A nanobody against a DUF86 domain-containing protein

The starting design is a nanobody that sits across helices and loops of its target, a DUF86 domain-containing protein from Cytophagales. None of these binders has been made or assayed, so structures and outcomes alike are computed.

Target sequence: MYNTKNLSYICTMLECIEKIFIYSSNFDNVEDFIWANDQQNYNASWGLLLAIGEESKRLDIALKNEYPQIPWRNIAGMRNFLAHDYRGIDYDLVYEVINNNLPNLKEVLIEMVSKVDYDQSLLRDALDSPYYRHIQYLRNKLHD

Starting nanobody: EVQLVESGGGLVQAGGSLRLSCVASGIDFKGAYLAWYRQPPGNERDWVATIVGKHPTYADSVKGRFTVSRDNAKNTLYLQMNSLEPEDTATYYCWDVNTDIWGQGTLVTVSS

In silico complex, binder last:
């Protein structure tokens, strides 16, 4: 069982993923997503992708090593993976990451919760917080 | 005003199938974060499935048997339930996470 600190990193990454899904869900194609609302949806999603990358660096390396199918290096280096600057960002790659790669990362993160040693009250208190509104499905773990 | 109305529940034999519907009004359905929950008799509500955009996620207990989907043209969330077992007996609710609005529920009874 991995240290309790990993729980907060996992929950934060999961919440970021769910928000990205919300912000990208109204669009049938990449161009509409990128340009909608003066780029508010895209800019928020981009910031959350970078936050996922930074948070992923905090996970215990041994825990990440149990899931070698996840490209942890690319996630941690999200900015370089997707582009060097604002004008050089590959919008198609961003949209692909959101629709094809984040779902796989989400499934792994949910599984990782079962490998972390945490007090049930810690998870319950986190899920009662408004900061984790979109990961309420983790309440099923409280009865394991 | 936000409203969610579930339908499609009923009595079914073990091994059978049912399809539940949740019709939504008063929300931006295409952008909604929607979930199915169930409450077995005398127990707490349990998460079943979530869908946001194209991204379904399932509780371990229903993976491979249940499918969540949505029809944006009809503002309707669906739960296709196959290979039903007596343990699936519950009142099924849809929930819009962003508005914190629940439907009234639809009862599913699976007989042995």
């Amino acid at each position: 069982m991995y240290n309790t600190k990993n729980l907060s990193y996992i929950c934060t990454m999961l919440e970021c993923i769910e928000k990205i899904f919300i912000y990208s869900s109204n669009f049938d194609n990449v161009e509409d997503f990128i340009w909608a609302n003066d780029q508010q949806n895209y800019n928020a999603s981009w910031g959350l992708l970078l936050a996922i990358g930074e948070e992923s660096k905090r996970l215990d390396i041994a825990l990440k090593n149990e899931y070698p199918q996840i490209p942890w290096r690319n996630i941690a280096g999200m900015r370089n993976f997707l582009a060097h600057d604002y004008r050089g960002i590959d919008y198609d790659l961003v949209y692909e990451v959101i629709n094809n790669n984040l779902p796989n990362l989400k499934e792994v993160l949910i599984e990782m919760v079962s490998k972390v040693d945490y007090d049930q009250s810690l998870l319950r208190d986190a899920l009662d917080s408004p900061y984790y509104r979109h990961i309420q499905y983790l309440r099923n773990k409280l009865h394991d | 005003e936000v409203q969610l109305v579930e339908s499609g529940g009923g009595l079914v034999q073990a091994g059978g199938s049912l399809r539940l519907s949740c019709v939504a009004s008063g929300i931006d359905f295409k952008g909604a974060y929607l979930a199915w929950y169930r409450q077995p008799p005398g127990n707490e509500r349990d998460w079943v499935a979530t869908i946001v955009g194209k991204h379904p996620t399932y509780a371990d207990s229903v993976k491979g048997r249940f499918t969540v989907s949505r029809d944006n043209a009809k503002n309707t969330l669906y739960l296709q339930m196959n290979s039903l077992e007596p343990e699936d007996t519950a009142t099924y609710y849809c929930w819009d996470v962003n508005t914190d609005i629940w439907g009234q529920g639809t009862l599913v009874t699976v007989s042995s």

Numbering runs sequentially along each chain, without an antibody scheme, and residues are the binder's unless marked as the target's. In CDR1, K30 and G31 meet target N26, while Y33 lies against target E18, I22 and H134. In CDR2, V52 covers target F21 and I22, and T57 hydrogen-bonds to target K106. CDR3 reaches target R133, H134 and Q136, and framework W47 rests on target Y137 and N140. Each variant is built from and compared with the best design so far, called the parent.

Q: What follows from G31->N in CDR1 together with V52->P in CDR2?

A: Computed binding drops sharply. In the parent, the G31 backbone hydrogen-bonds to target N26 and V52 covers target F21 and I22, but the variant has no reliable placement. Proline may distort CDR2, though either edit could be responsible.

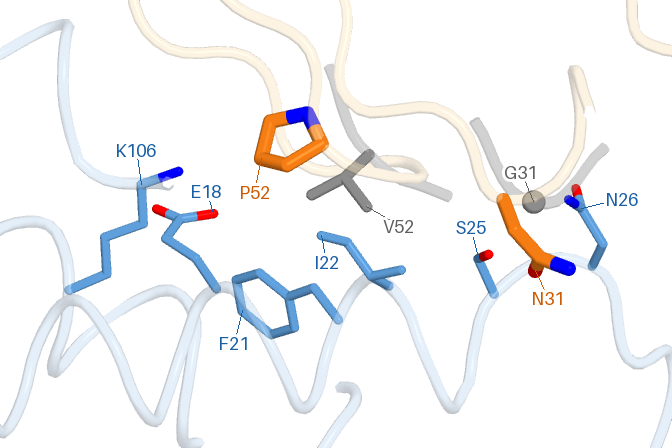
V52->P and G31->N near target F21, I22 and N26, with old side chains gray, new ones orange and target residues blue. Throughout, dashed lines are the polar contacts of just the one model drawn; the description keeps to bonds found in a majority of the models.

Q: How does T57->I in CDR2 fare?

A: The modelled interaction gets much weaker, and the binding geometry becomes uncertain. Isoleucine lacks the hydroxyl that bonds T57 to target K106, which suggests that this lysine prefers a polar partner.

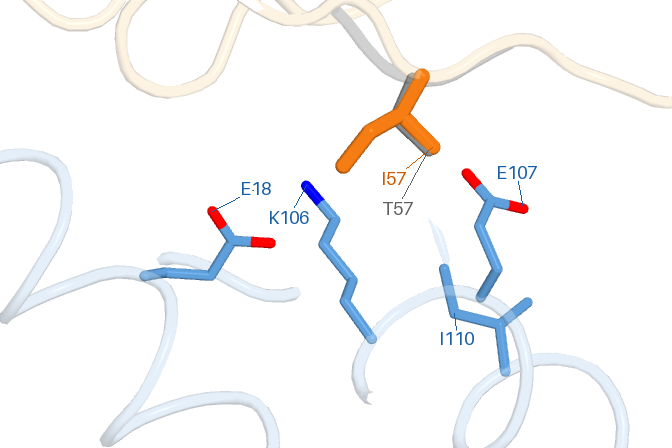
T57->I laid onto the parent's pose, near target E18, K106 and E107.

Q: What does Y33->L in CDR1 do?

A: Computed binding falls steeply, with no dependable pose. Y33 hydrogen-bonds to target E18 and the backbone of target H134. Leucine's side chain can do neither, and its branched shape may also fit poorly.

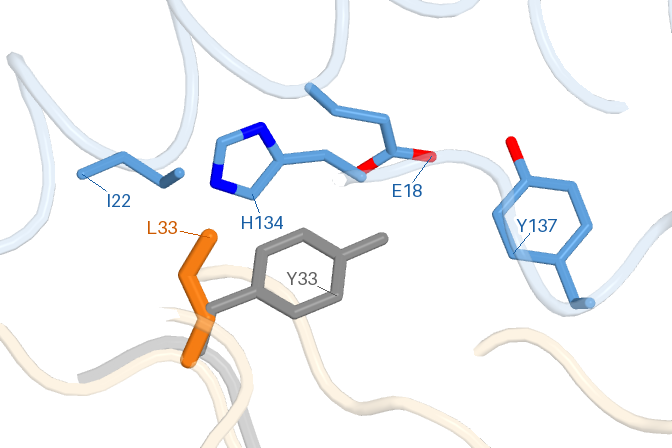
Y33->L laid onto the parent's pose, among target E18, I22, H134 and Y137.

Q: What about K30->Y, also in CDR1?

A: The modelled interaction weakens. K30 rests against target N26, where a rigid ring may be harder to accommodate than a flexible chain, but the variant's position is too uncertain to tell.

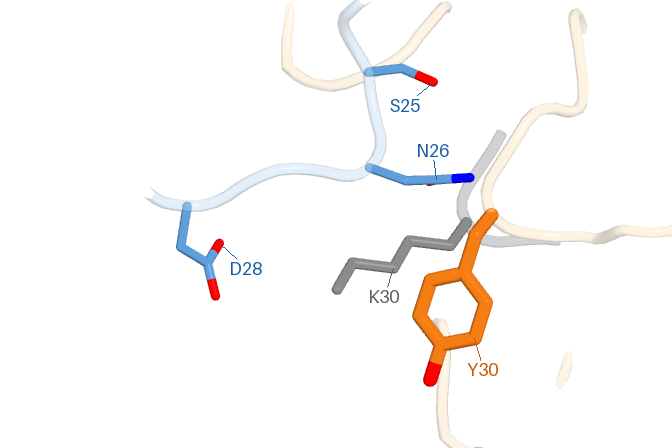
K30->Y beside target S25, N26 and D28.

Q: What is the effect of G53->A in CDR2?

A: Computed binding goes down. Glycine only grazes target S25, whereas alanine presses against it. That added contact does not explain the loss; perhaps the loop needs glycine's backbone freedom.

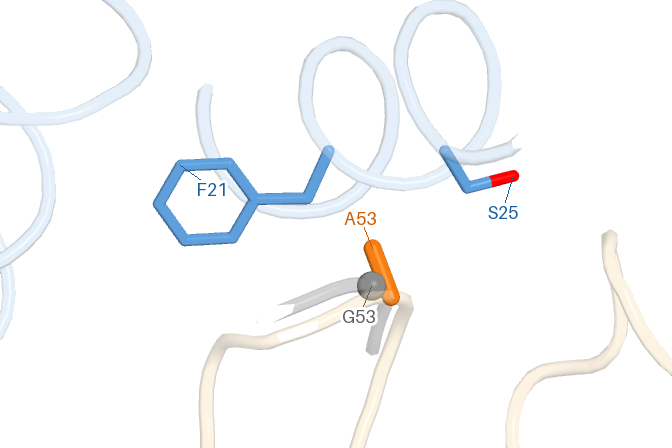
G53->A beside target F21 and S25.

Q: How does the design respond to W95->Q in CDR3?

A: Computed binding goes up, and this variant becomes the parent. Tryptophan lies against target Q136, while glutamine makes no lasting target contact, and V97 also leaves target R133. These lost contacts do not account for the gain.

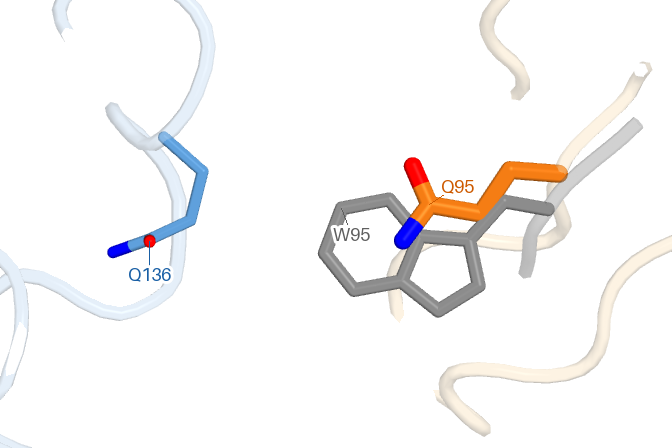
W95->Q beside target Q136.

Q: What comes of pairing T57->D with A59->R in CDR2?

A: The modelled interaction gets stronger, and both edits carry forward. D57 replaces the hydrogen bond to target K106 with a salt bridge and touches target Y137, although it sits near the like charge of target E18. Residue 59 only brushes target N140 before and after. Backbone hydrogen bonds shift too: target N26 trades G31 for K30, and target N140 trades W47 for Y58. The salt bridge is a plausible cause, but neither edit is tested alone.

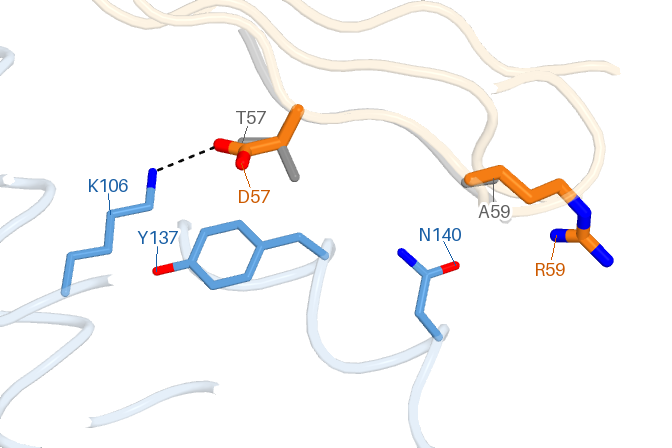
T57->D and A59->R near target K106, Y137 and N140, with the old binder laid onto the new pose.

Q: What happens with G31->M in CDR1 plus Q95->W in CDR3?

A: Computed binding goes down a long way. In the parent, G31 skims target I22 and N26, and Q95 has no stable partner. Both edits add bulk, but without a trustworthy pose the cause stays open.

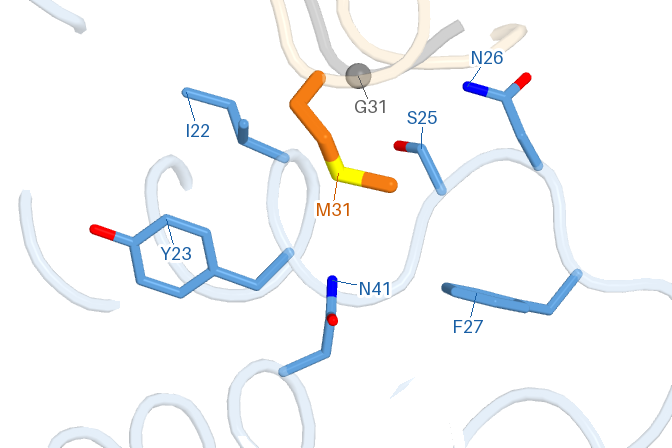
G31->M near target I22, Y23 and N26.

Q: How do G31->E in CDR1 and V52->Q, Y58->N and R59->Y in CDR2 fare together?

A: The modelled interaction is far weaker, and the binder cannot be placed with confidence. The parent's V52 covers hydrophobic target F21 and I22, Y58 bonds through its backbone to target N140, and the other two positions make only glancing contact. Polar glutamine may suit that hydrophobic patch poorly, though any of the edits could contribute.

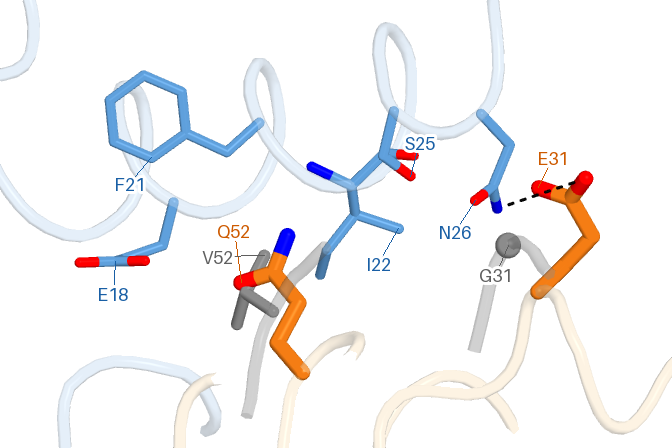
V52->Q and G31->E near target F21, I22 and N26.

Q: What does Q95->W in CDR3 do alone?

A: Computed binding declines, so Q95 stays. Unlike glutamine, tryptophan settles against target R133 and Q136. Framework Y37 gains a hydrogen bond to target Q136 and W47 reaches target R139, while N98 loses its backbone bond to target R133. Added contacts evidently need not mean stronger predicted binding.

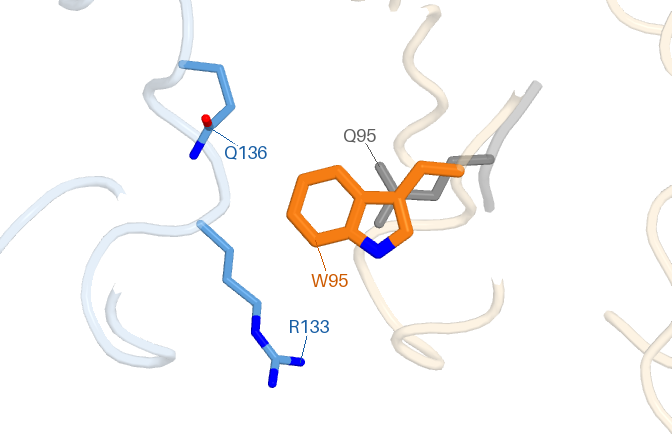
Q95->W beside target R133 and Q136.

Q: What results from Y33->L in CDR1 with Y58->W in CDR2?

A: The modelled interaction weakens greatly. Leucine still contacts target I22 and H134 but loses tyrosine's hydrogen bond to the latter's backbone. W58 keeps the backbone bond to target N140. The earlier result for Y33->L alone makes leucine the likelier cause.

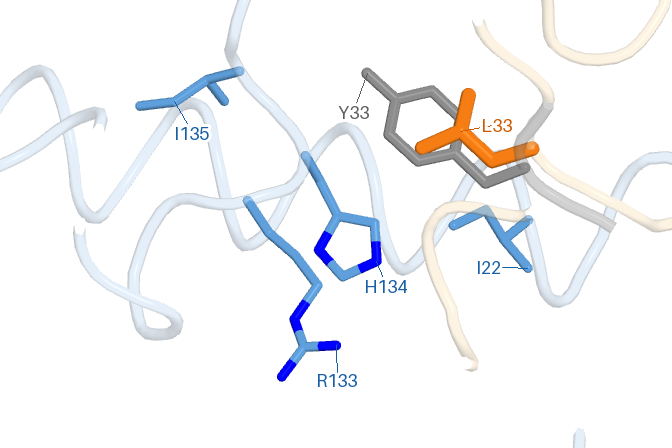
Y33->L near target I22, R133 and H134.

Q: How does G31->M in CDR1 fare by itself?

A: Computed binding is essentially unchanged, and the parent stays. Methionine lies against target I22 and Y23, where glycine offers little, yet the extra contact brings no clear benefit.

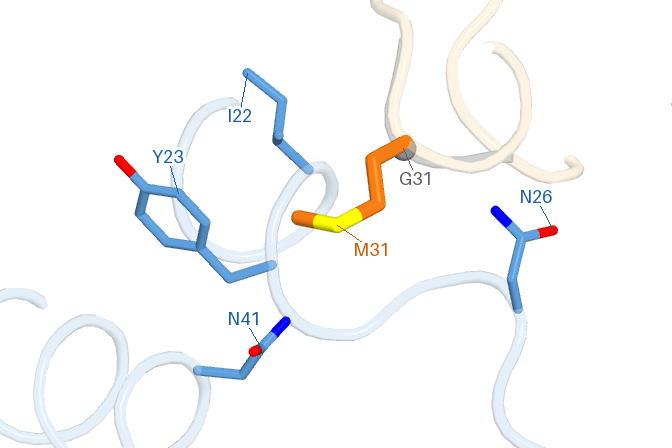
G31->M among target I22, Y23, N26 and N41.

Q: What about Y33->R in CDR1 with Y58->L in CDR2?

A: Computed binding goes down. Arginine keeps contact with target I22 and H134 and adds a salt bridge to target E18, while L58 retains the backbone bond to target N140. However, N98 loses its hydrogen bond to target H134. That loss, the cost of burying charge or the removal of the Y58 ring might outweigh the bridge.

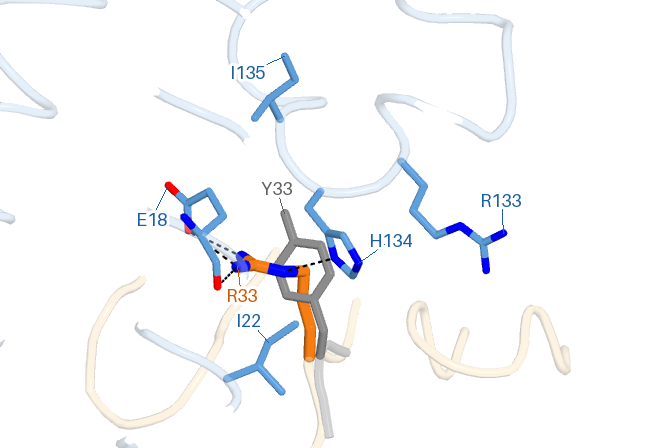
Y33->R near target E18, I22 and H134.

Q: What follows from K30->T in CDR1 with R59->Y in CDR2?

A: The modelled interaction gets weaker. Threonine preserves lysine's packing and backbone bond with target N26. Y59, like arginine, only skims target N140, and also brushes target R139. Such similar contacts leave the decline unexplained.

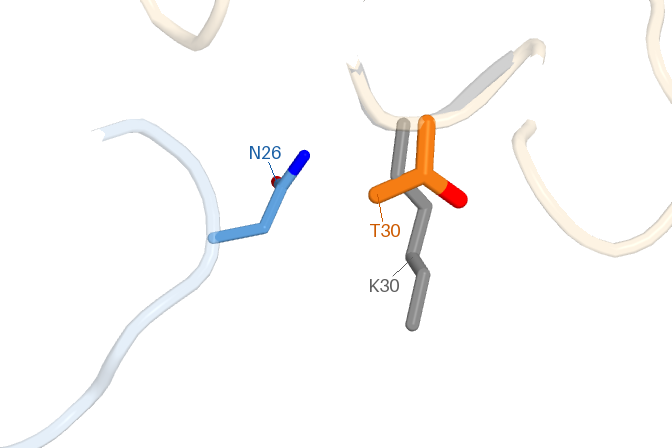
K30->T beside target N26.

Q: What happens when G31->M and Y33->S in CDR1 join P56->V in CDR2 and Q95->W in CDR3?

A: Computed binding rises, and all four edits are kept. M31 rests on target I22, while S33 gives up tyrosine's hydrogen bond and only grazes target I22 and H134. Residue 56 has no lasting target contact in either form. W95 meets target R133 and Q136, Y37 bonds to target Q136, W47 reaches target R139, and V52 shifts from target F21 to target E18. Since G31->M with Q95->W fares so poorly on the same parent, Y33->S, P56->V or both must change how that pair is tolerated, perhaps by making room or relaxing CDR2.

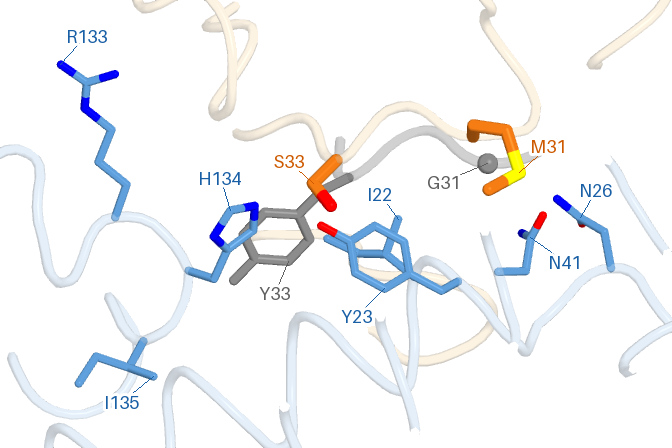
Y33->S and G31->M near target I22, Y23, R133 and H134.

This last variant is the best overall, with predicted binding far stronger than at the start and a confidently modelled interface. It carries G31->M, Y33->S, P56->V, T57->D and A59->R, with the original W95 restored.

Final nanobody: EVQLVESGGGLVQAGGSLRLSCVASGIDFKMASLAWYRQPPGNERDWVATIVGKHVDYRDSVKGRFTVSRDNAKNTLYLQMNSLEPEDTATYYCWDVNTDIWGQGTLVTVSS

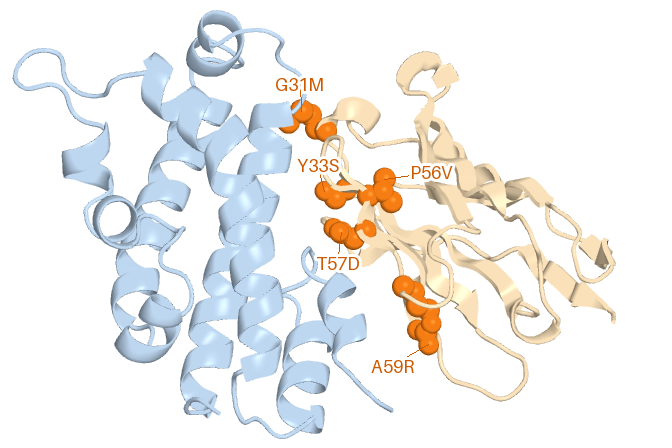
The whole final complex, with the target pale blue, the binder pale orange and side chains that differ from the start as orange spheres.

For this target, the predictions favor hydrophobic cover over target I22, supplied by V52 and M31, and a polar partner for target K106, an aspartate at position 57 in the best design. Aromatic framework residues carry another part of the interface, with W47 against target Q136, Y137 and R139, and Y37 bonded to target Q136. In CDR3, W95, V97, N98 and acidic D100 gather around target R133. Hydrogen bonds tie the K30 backbone to target N26, and both D60 and the Y58 backbone to target N140.

The predictions disfavor isoleucine at binder position 57, leucine at 33, tyrosine at 30 and alanine at 53. Replacing V52 or Y58, or placing arginine at 33, also looks risky, though these edits appear only in combinations. M31, S33, V56 and W95 are favored as a set: alone, methionine leaves computed binding level and tryptophan lowers it, so each side chain is best judged together with the rest of the design.